# Mutating a minibinder against a WYL domain-containing protein

The target is a WYL domain-containing protein from Pseudomonadota.

Target sequence: MNYAQEQRLRFIDCMLVYYGRIGRKEVCDFFAVSGPTATRDFRLYSEVAPDNLVMDRASKAWIKSARFKRVYQ

Starting binder: MTHAELLALVKRLKRIARENGGLTRKERRDALKQLNMKERFLKMMEAQGAADDRAALDLLEVHARATEAKIS

The two are predicted to dock like this:
């Protein structure tokens, strides 16, 4: 994992802490990266912290799980 | 940087992005999208009582300065 991708994972972690949810749009807007890049970031975050995220199929956003534990800090 | 300083920086950069005639339409739009997202994040941090979260502030500063370099 390179520095740029690590920064994006840190963002996902922070957004789940404070907003309780995050979608691809937020990653794309914050970092000016492509949709596919954001998709890889969510996949990697799920591999690092498999118990932190639950997909909400209706909104297509990831939701903070009841077992969420902050990965970065 | 503190939360207040970062919010002020982001608001200043939004003015620069709007007013810099040297930017293309695409450059202006991309900068404003990024800055609007950062402003939303800063405001949400404050609403959650987390204005002193060092990890979040460091992340915001790095990426606001990157936008500053592009639009200045």
């Amino acid at each position: 994992m390179n520095y740029a991708q690590e920064q994006r994972l840190r963002f996902i972690d922070c957004m789940l802490v404070y907003y309780g949810r995050i979608g691809r749009k937020e990653v794309c807007d914050f970092f000016a990266v492509s949709g596919p890049t954001a998709t890889r970031d969510f996949r990697l975050y799920s591999e690092v912290a498999p118990d932190n995220l639950v997909m909400d199929r209706a909104s297509k956003a990831w939701i903070k799980s009841a077992r969420f534990k902050r990965v970065y800090q | 940087m503190t939360h207040a300083e970062l919010l002020a920086l982001v608001k200043r950069l939004k003015r620069i992005a709007r007013e810099n005639g040297g930017l293309t339409r695409k450059e202006r739009r991309d900068a404003l999208k990024q800055l609007n997202m950062k402003e939303r994040f800063l405001k949400m941090m404050e609403a959650q009582g987390a204005a002193d979260d060092r990890a979040a502030l460091d992340l915001l500063e790095v990426h606001a300065r990157a936008t500053e370099a592009k639009i200045s």

Every structure and binding effect here is a computer prediction rather than a measurement.

## The binder's second and third helices

Would mutating binder methionine 37 to isoleucine make the starting design bind less well? Met37, in the second helix, rests against target Met15, Glu26, Asp29 and Phe30.

No, it is predicted to bind better, and this mutant becomes the running best. Ile37 keeps only target Phe30, while binder Met45 and Gln48 gain contacts with target Tyr18. A compact, branched side chain may let the helix settle more favorably.

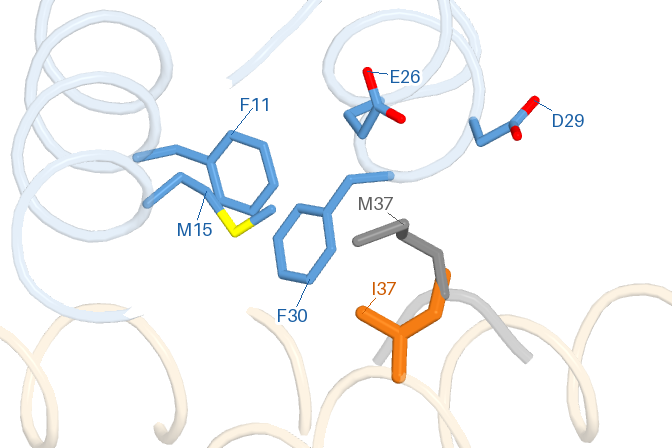
Methionine 37 to isoleucine, old side chain gray and new orange, with target Phe11, Met15, Glu26, Asp29 and Phe30 in blue. Throughout, dashed lines are the polar contacts of just the one model drawn; a bond that most other predictions lack is treated as absent in the text.

Is the interaction likely to be reinforced by methionine 44 to leucine with leucine 59 to glutamate? Binder Met44 touches target Tyr18 and Tyr19; Leu59, in the third helix, touches target Arg10, Phe11 and Cys14.

No, it is likely to be severely undermined. No reliable bound arrangement emerges. Burying a charge beside target Phe11 is a plausible cause, though the mutations are not separated.

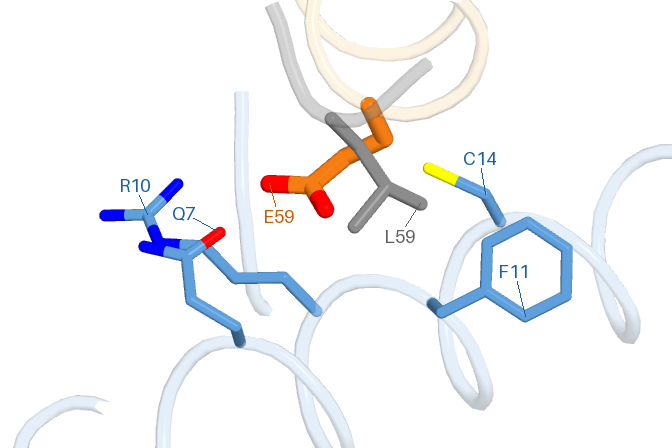
Leucine 59 to glutamate, with target Gln7, Arg10, Phe11 and Cys14.

How is binding affected by glutamine 34 to histidine with alanine 56 to valine? Binder Gln34 hydrogen-bonds to the backbone of target Phe30, and Ala56 grazes target Cys14, Tyr18 and Arg70.

Very negatively, in the prediction. His34 loses the hydrogen bond, and Val56 presses on target Cys14 and Tyr18 while binder Met45 leaves that tyrosine. Either the lost bond or crowding could be responsible.

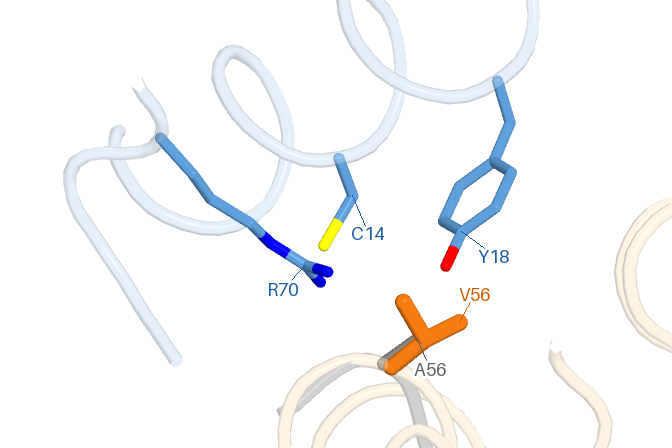
Alanine 56 to valine, with target Cys14, Tyr18 and Arg70.

Binder His63 lies against target Phe30 and Phe31. True or false: histidine 63 to isoleucine would cost some binding?

True, and the predicted loss is large. Isoleucine touches the same rings, so the contacts do not explain it. Histidine's flat shape or polarity may matter.

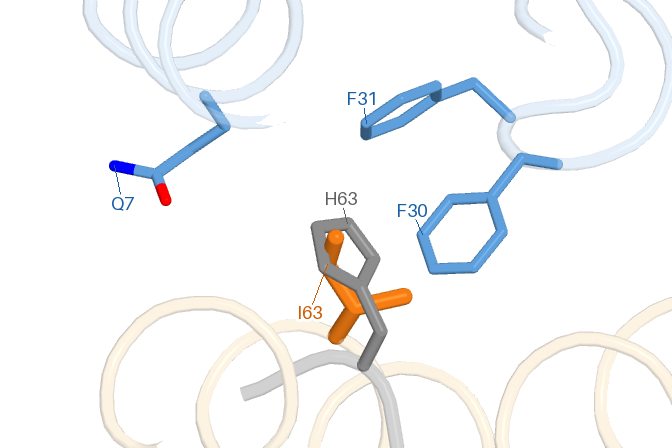
Histidine 63 to isoleucine, with target Gln7, Phe30 and Phe31.

Is affinity likely to rise or fall with phenylalanine 41 to tryptophan and leucine 60 to methionine? Binder Phe41 sits on target Cys14 and Tyr18, while Leu60 just reaches target Phe30.

It is likely to fall sharply. Trp41 meets target Phe11, Cys14 and Phe30, and Met60 also leans on Phe30. Binder positions 41 and 44 both lose target Tyr18, suggesting that the larger ring may disturb the fit there.

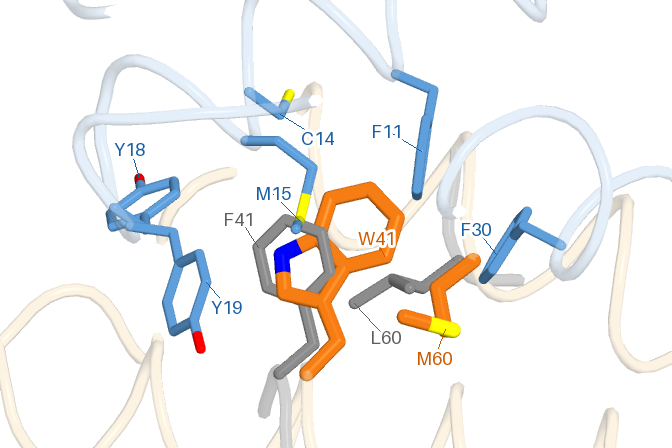
Phenylalanine 41 to tryptophan and leucine 60 to methionine, with target Phe11, Cys14, Met15, Tyr18, Tyr19 and Phe30.

## Around target Tyr18, Tyr19 and Phe11

Does methionine 44 to glutamine improve recognition of the target? Binder Met44 lies across target Tyr18 and Tyr19.

Yes, predicted recognition improves, and Gln44 joins Ile37 in the running best. Glutamine keeps both tyrosine contacts and adds a hydrogen bond to the backbone of target Tyr18, which may account for the gain in this setting.

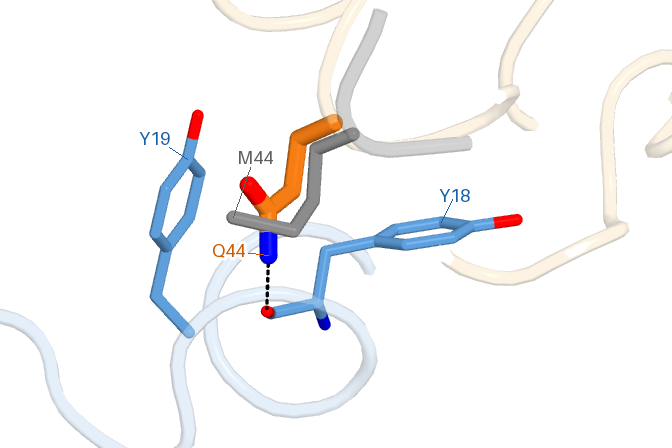
Methionine 44 to glutamine, with target Tyr18 and Tyr19.

Would a mutant with arginine 40 to glycine and valine 62 to leucine bind less well than the running best? Binder Arg40 only brushes target Tyr19, as Val62 does target Tyr3 and Gln7.

Yes, far less well, by prediction. The binder cannot be placed with confidence, so no contacts reveal which mutation is responsible.

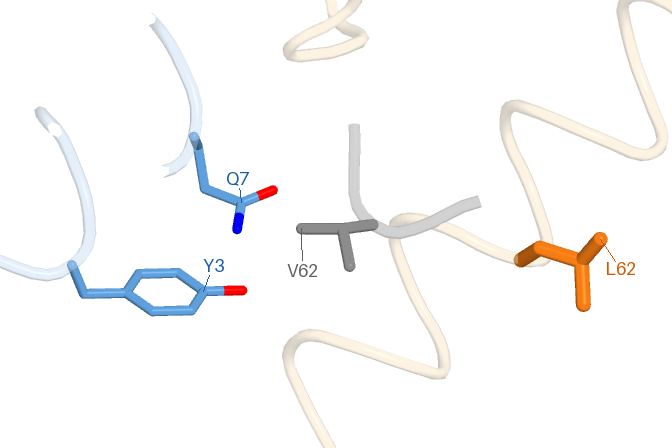
Valine 62 to leucine, overlaid on the earlier design's pose, with target Tyr3 and Gln7.

Is leucine 59 to phenylalanine likely to reinforce the interaction? Binder Leu59 nestles among target Gln7, Arg10, Phe11 and Cys14.

No, it likely undermines it in this design. The ring gives up target Cys14 and reaches Phe30 and Phe31, while binder His63 gains a hydrogen bond to target Gln7. These broader contacts do not explain the decline.

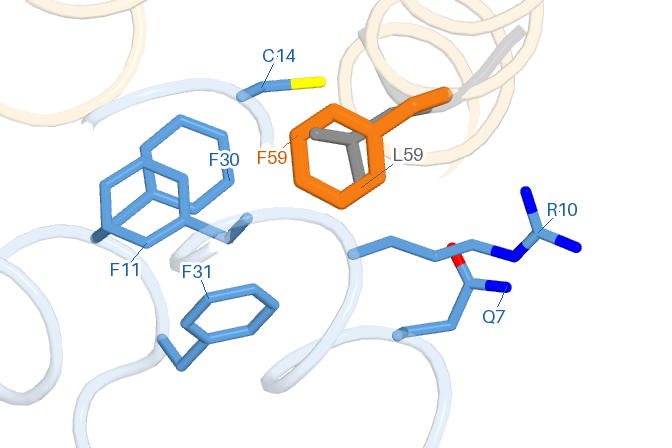
Leucine 59 to phenylalanine, with target Gln7, Arg10, Phe11, Cys14, Phe30 and Phe31.

How does binding respond to arginine 40 to glycine with phenylalanine 41 to leucine? Binder Arg40 skims target Tyr19, and Phe41 now contacts target Phe11, Cys14, Met15 and Tyr18.

Very positively, as modelled, and both mutations enter the running best. The Gly40 backbone hydrogen-bonds to target Tyr19, Leu41 fits against target Cys14, Met15, Tyr18 and Tyr19, and binder Ile37 reaches target Phe11, although binder Gln44 loses its hydrogen bond. Smaller side chains may let the helix approach more closely, but neither mutation can claim the credit alone.

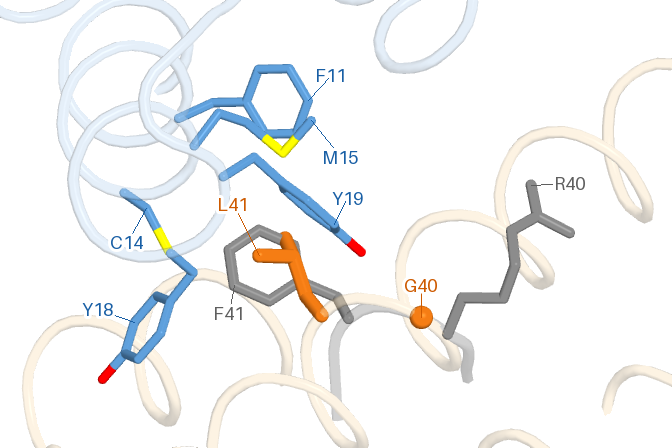
Arginine 40 to glycine and phenylalanine 41 to leucine, with target Phe11, Cys14, Met15, Tyr18 and Tyr19.

## The binder's loop and flanking helices

True or false: alanine 50 to asparagine with valine 62 to leucine would cost some binding? Ala50, in the binder's loop, touches target Tyr18; Val62 is at the edge of target Tyr3 and Gln7.

True, much of the predicted binding is lost, and no dependable complex results. Both mutants carrying Leu62 have now ended this way, which casts suspicion on it without clearing Asn50.

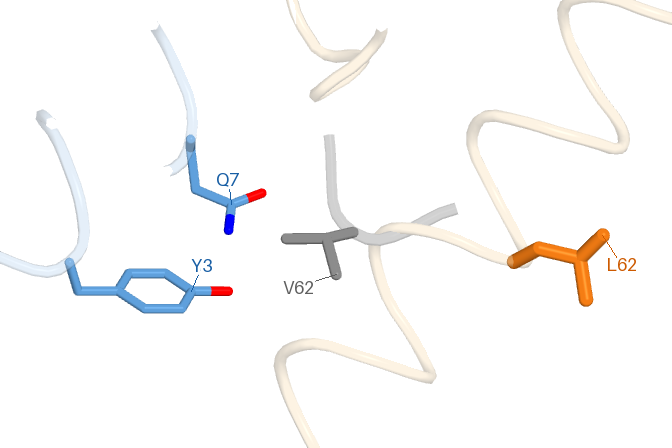
Valine 62 to leucine, superposed on the earlier design's pose, with target Tyr3 and Gln7.

Should we expect a gain or loss of affinity from aspartate 53 to glutamate with leucine 59 to phenylalanine? Binder Asp53 touches and hydrogen-bonds to target Tyr18 and forms a salt bridge with target Arg70. Leu59 contacts target Gln7, Arg10, Phe11 and Cys14.

Likely neither; predicted affinity holds, and the running best stays. Glu53 preserves both polar links, and Phe59 again trades target Cys14 for Phe30 and Phe31. Binder His63 gains target Gln7 but loses Phe31, so gains and losses may cancel.

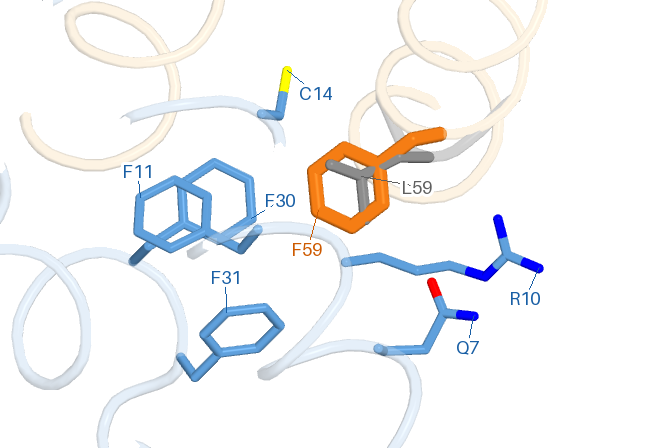
Leucine 59 to phenylalanine, with target Gln7, Arg10, Phe11, Cys14, Phe30 and Phe31.

Does lysine 33 to arginine with alanine 55 to leucine confer better recognition? Binder Lys33 lies against target Asp29 in a salt bridge, near the like charge of target Lys25. Ala55 touches target Gln73.

No, computed recognition worsens. Arg33 keeps the bridge and Leu55 adds target Tyr72, but binder Leu59 loses target Cys14, and binder His63 loses a hydrogen bond to the backbone of target Phe30. Added bulk may nudge the third helix.

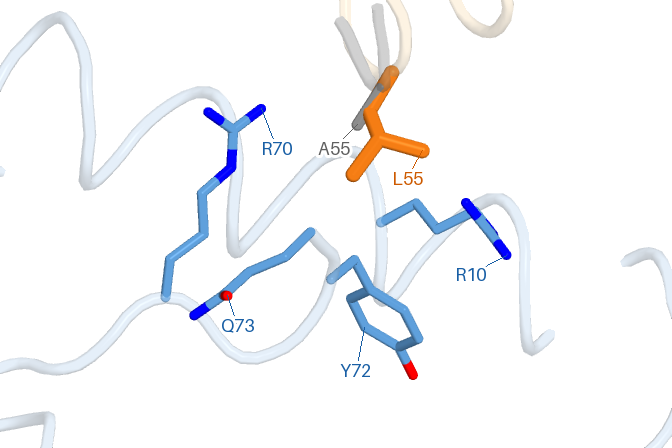
Alanine 55 to leucine, with target Arg10, Arg70, Tyr72 and Gln73.

Would lysine 38 to arginine with alanine 56 to proline weaken binding? Binder Lys38 rests on target Phe30, and Ala56 lightly touches target Cys14, Tyr18 and Arg70.

Yes, binding is predicted to weaken. Arg38 keeps its contact and Pro56 meets target Cys14, but binder Leu41 loses target Cys14 and Tyr19. Proline lacks a backbone amide hydrogen and may distort the helix.

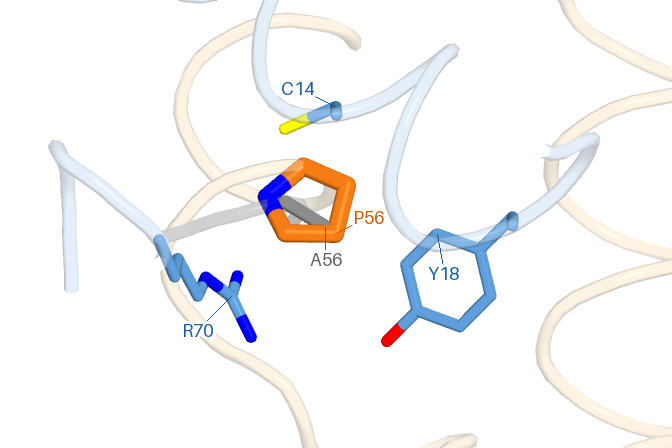
Alanine 56 to proline, with target Cys14, Tyr18 and Arg70.

Is the interaction likely to be strengthened by aspartate 53 to glycine? Binder Asp53 links target Tyr18 and Arg70.

No, it is likely to be greatly weakened. Glycine scarcely reaches the tyrosine and forms neither the hydrogen bond nor the salt bridge. Since the earlier glutamate mutant keeps both and holds level, the carboxylate probably matters, though glycine may also loosen the loop.

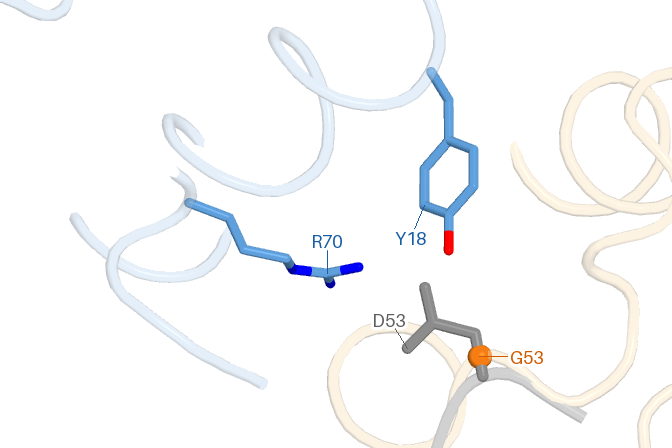
Aspartate 53 to glycine, with target Tyr18 and Arg70.

## Target Asp29 and the aromatic surface

What happens to binding with isoleucine 37 to leucine? Binder Ile37 sits against target Phe11 and Phe30.

It suffers, in the model. Leu37 keeps target Phe30 but exchanges Phe11 for Asp29. These side chains are isomers, so the position of the branch probably decides the fit.

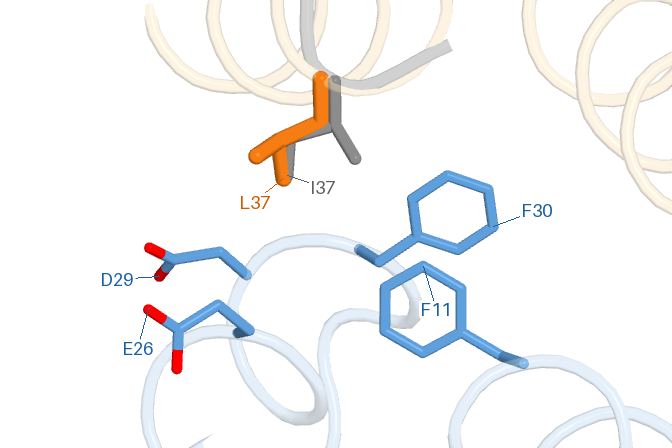
Isoleucine 37 to leucine, with target Phe11, Glu26, Asp29 and Phe30.

True or false: lysine 33 to histidine with glutamine 44 to leucine would sacrifice binding? Binder Lys33 pairs with target Asp29, and Gln44 lies on target Tyr18 and Tyr19.

False; predicted binding is retained, though neither mutation is carried forward. His33 replaces the salt bridge with a hydrogen bond and Leu44 keeps both tyrosines, while binder Gly40 loses its bond to target Tyr19. This tolerance of Leu44 suggests that Glu59 drives the earlier loss when those two are paired.

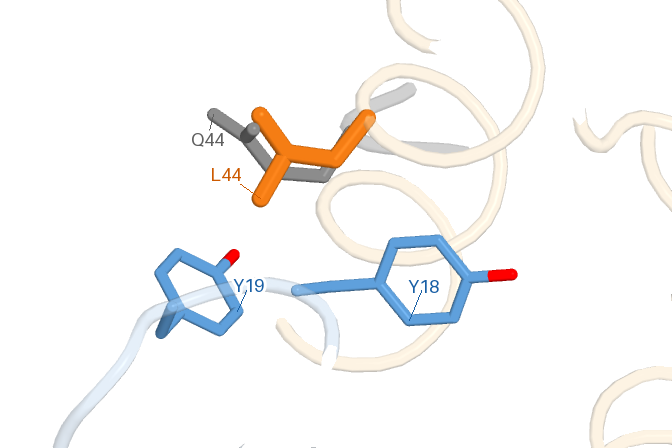
Glutamine 44 to leucine, with target Tyr18 and Tyr19.

Is a mutant with lysine 38 to alanine and leucine 59 to phenylalanine likely to gain or lose affinity? Binder Lys38 leans on target Phe30, and Leu59 on target Gln7, Arg10, Phe11 and Cys14.

It is likely to gain, and it becomes the running best. Ala38 largely withdraws from target Phe30, which binder Phe59 and Leu60 now contact and whose backbone hydrogen-bonds to binder Gln34. Trimming the lysine may make room for the ring, which would explain why Phe59 brings no gain in the mutants that keep Lys38. Ala38 is not tested alone, however.

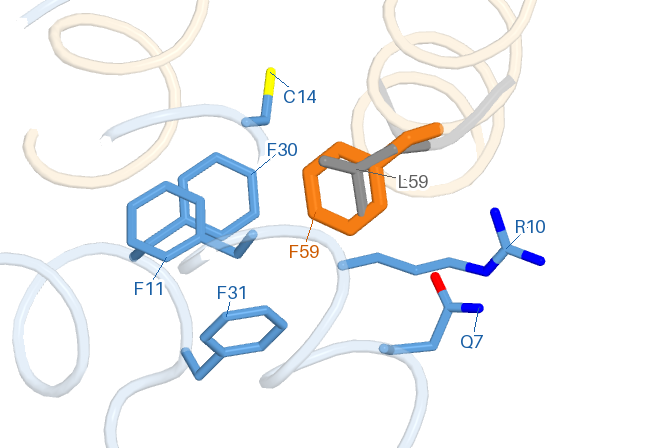
Leucine 59 to phenylalanine, with target Gln7, Arg10, Phe11, Cys14, Phe30 and Phe31.

Does recognition improve with lysine 33 to arginine and phenylalanine 59 to isoleucine? Binder Lys33 bridges to target Asp29, and Phe59 spans target Gln7, Arg10, Phe11, Phe30 and Phe31.

No, predicted recognition is about the same, and the running best stands. Arg33 keeps the bridge, while Ile59 retains only target Gln7 and Arg10. The ring appears dispensable here, perhaps offset by new contacts such as binder Ile37 with target Glu26.

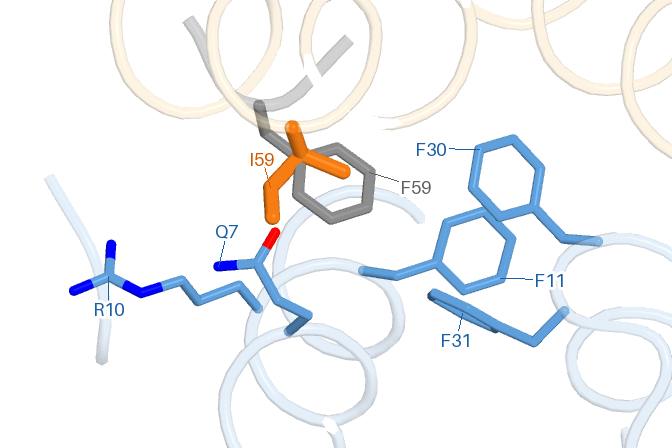
Phenylalanine 59 to isoleucine, with target Gln7, Arg10, Phe11, Phe30 and Phe31.

Would a mutant with glutamine 34 to tryptophan and aspartate 53 to glutamate bind less well? Binder Gln34 touches target Phe30 and bonds to its backbone; Asp53 holds target Tyr18 and Arg70.

Yes, it is predicted to bind far less well. The binder shifts, Trp34 lands on target Phe11 and Glu26, and binder Lys33 loses its salt bridge. Glu53 keeps its polar links, so the bulky tryptophan is the likelier cause.

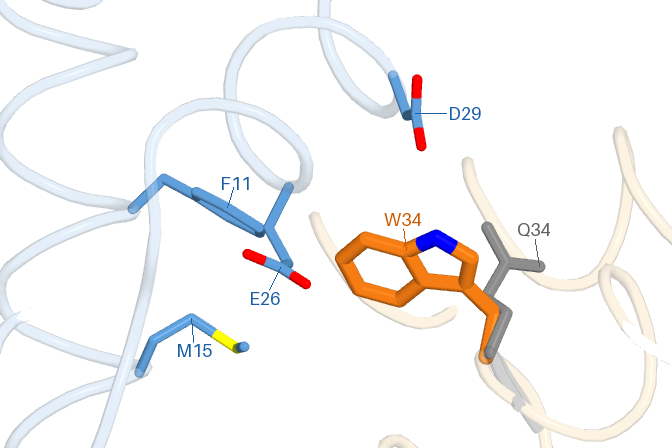
Glutamine 34 to tryptophan, the old binder overlaid on the new pose, with target Phe11, Met15, Glu26 and Asp29.

## The whole interface

The overall best design carries Ile37, Ala38, Gly40, Leu41, Gln44 and Phe59, and is predicted to bind far better than the starting binder.

Final sequence: MTHAELLALVKRLKRIARENGGLTRKERRDALKQLNIAEGLLKQMEAQGAADDRAALDFLEVHARATEAKIS

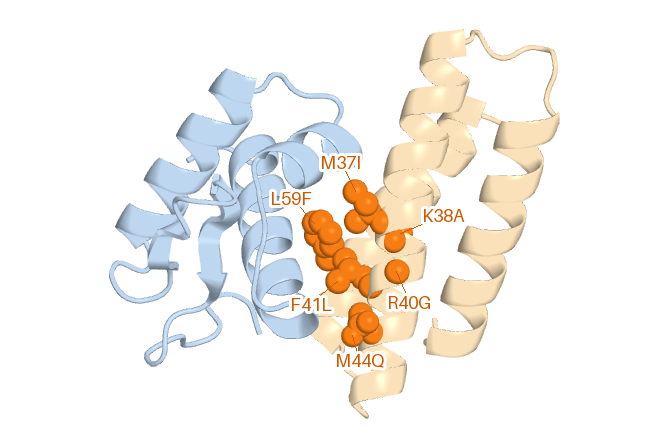
The final complex, target pale blue and binder pale orange, with side chains that differ from the start as orange spheres.

What does this target want from a binder? The predictions favor a second helix with compact side chains over the target's aromatic surface: isoleucine at 37 against target Phe11 and Phe30, and glycine at 40 together with leucine at 41 by target Tyr18 and Tyr19. Glutamine or leucine at 44 covers those tyrosines. On the third helix, they favor histidine at 63 and a hydrophobic residue at 59, where phenylalanine accompanies a gain only alongside alanine at 38.

Around this core, they favor polar partners: a carboxylate at 53 for target Tyr18 and Arg70, glutamine at 34 for the backbone of target Phe30, and a positive charge or hydrogen-bond donor at 33 for target Asp29.

Single mutations argue against binder Leu37, Gly53 and Ile63. With less certainty, paired mutations argue against glutamate at 59, rings at 34, tryptophan at 41, and larger side chains at 55, 56 and 62. Touching more of this target does not by itself improve predicted binding.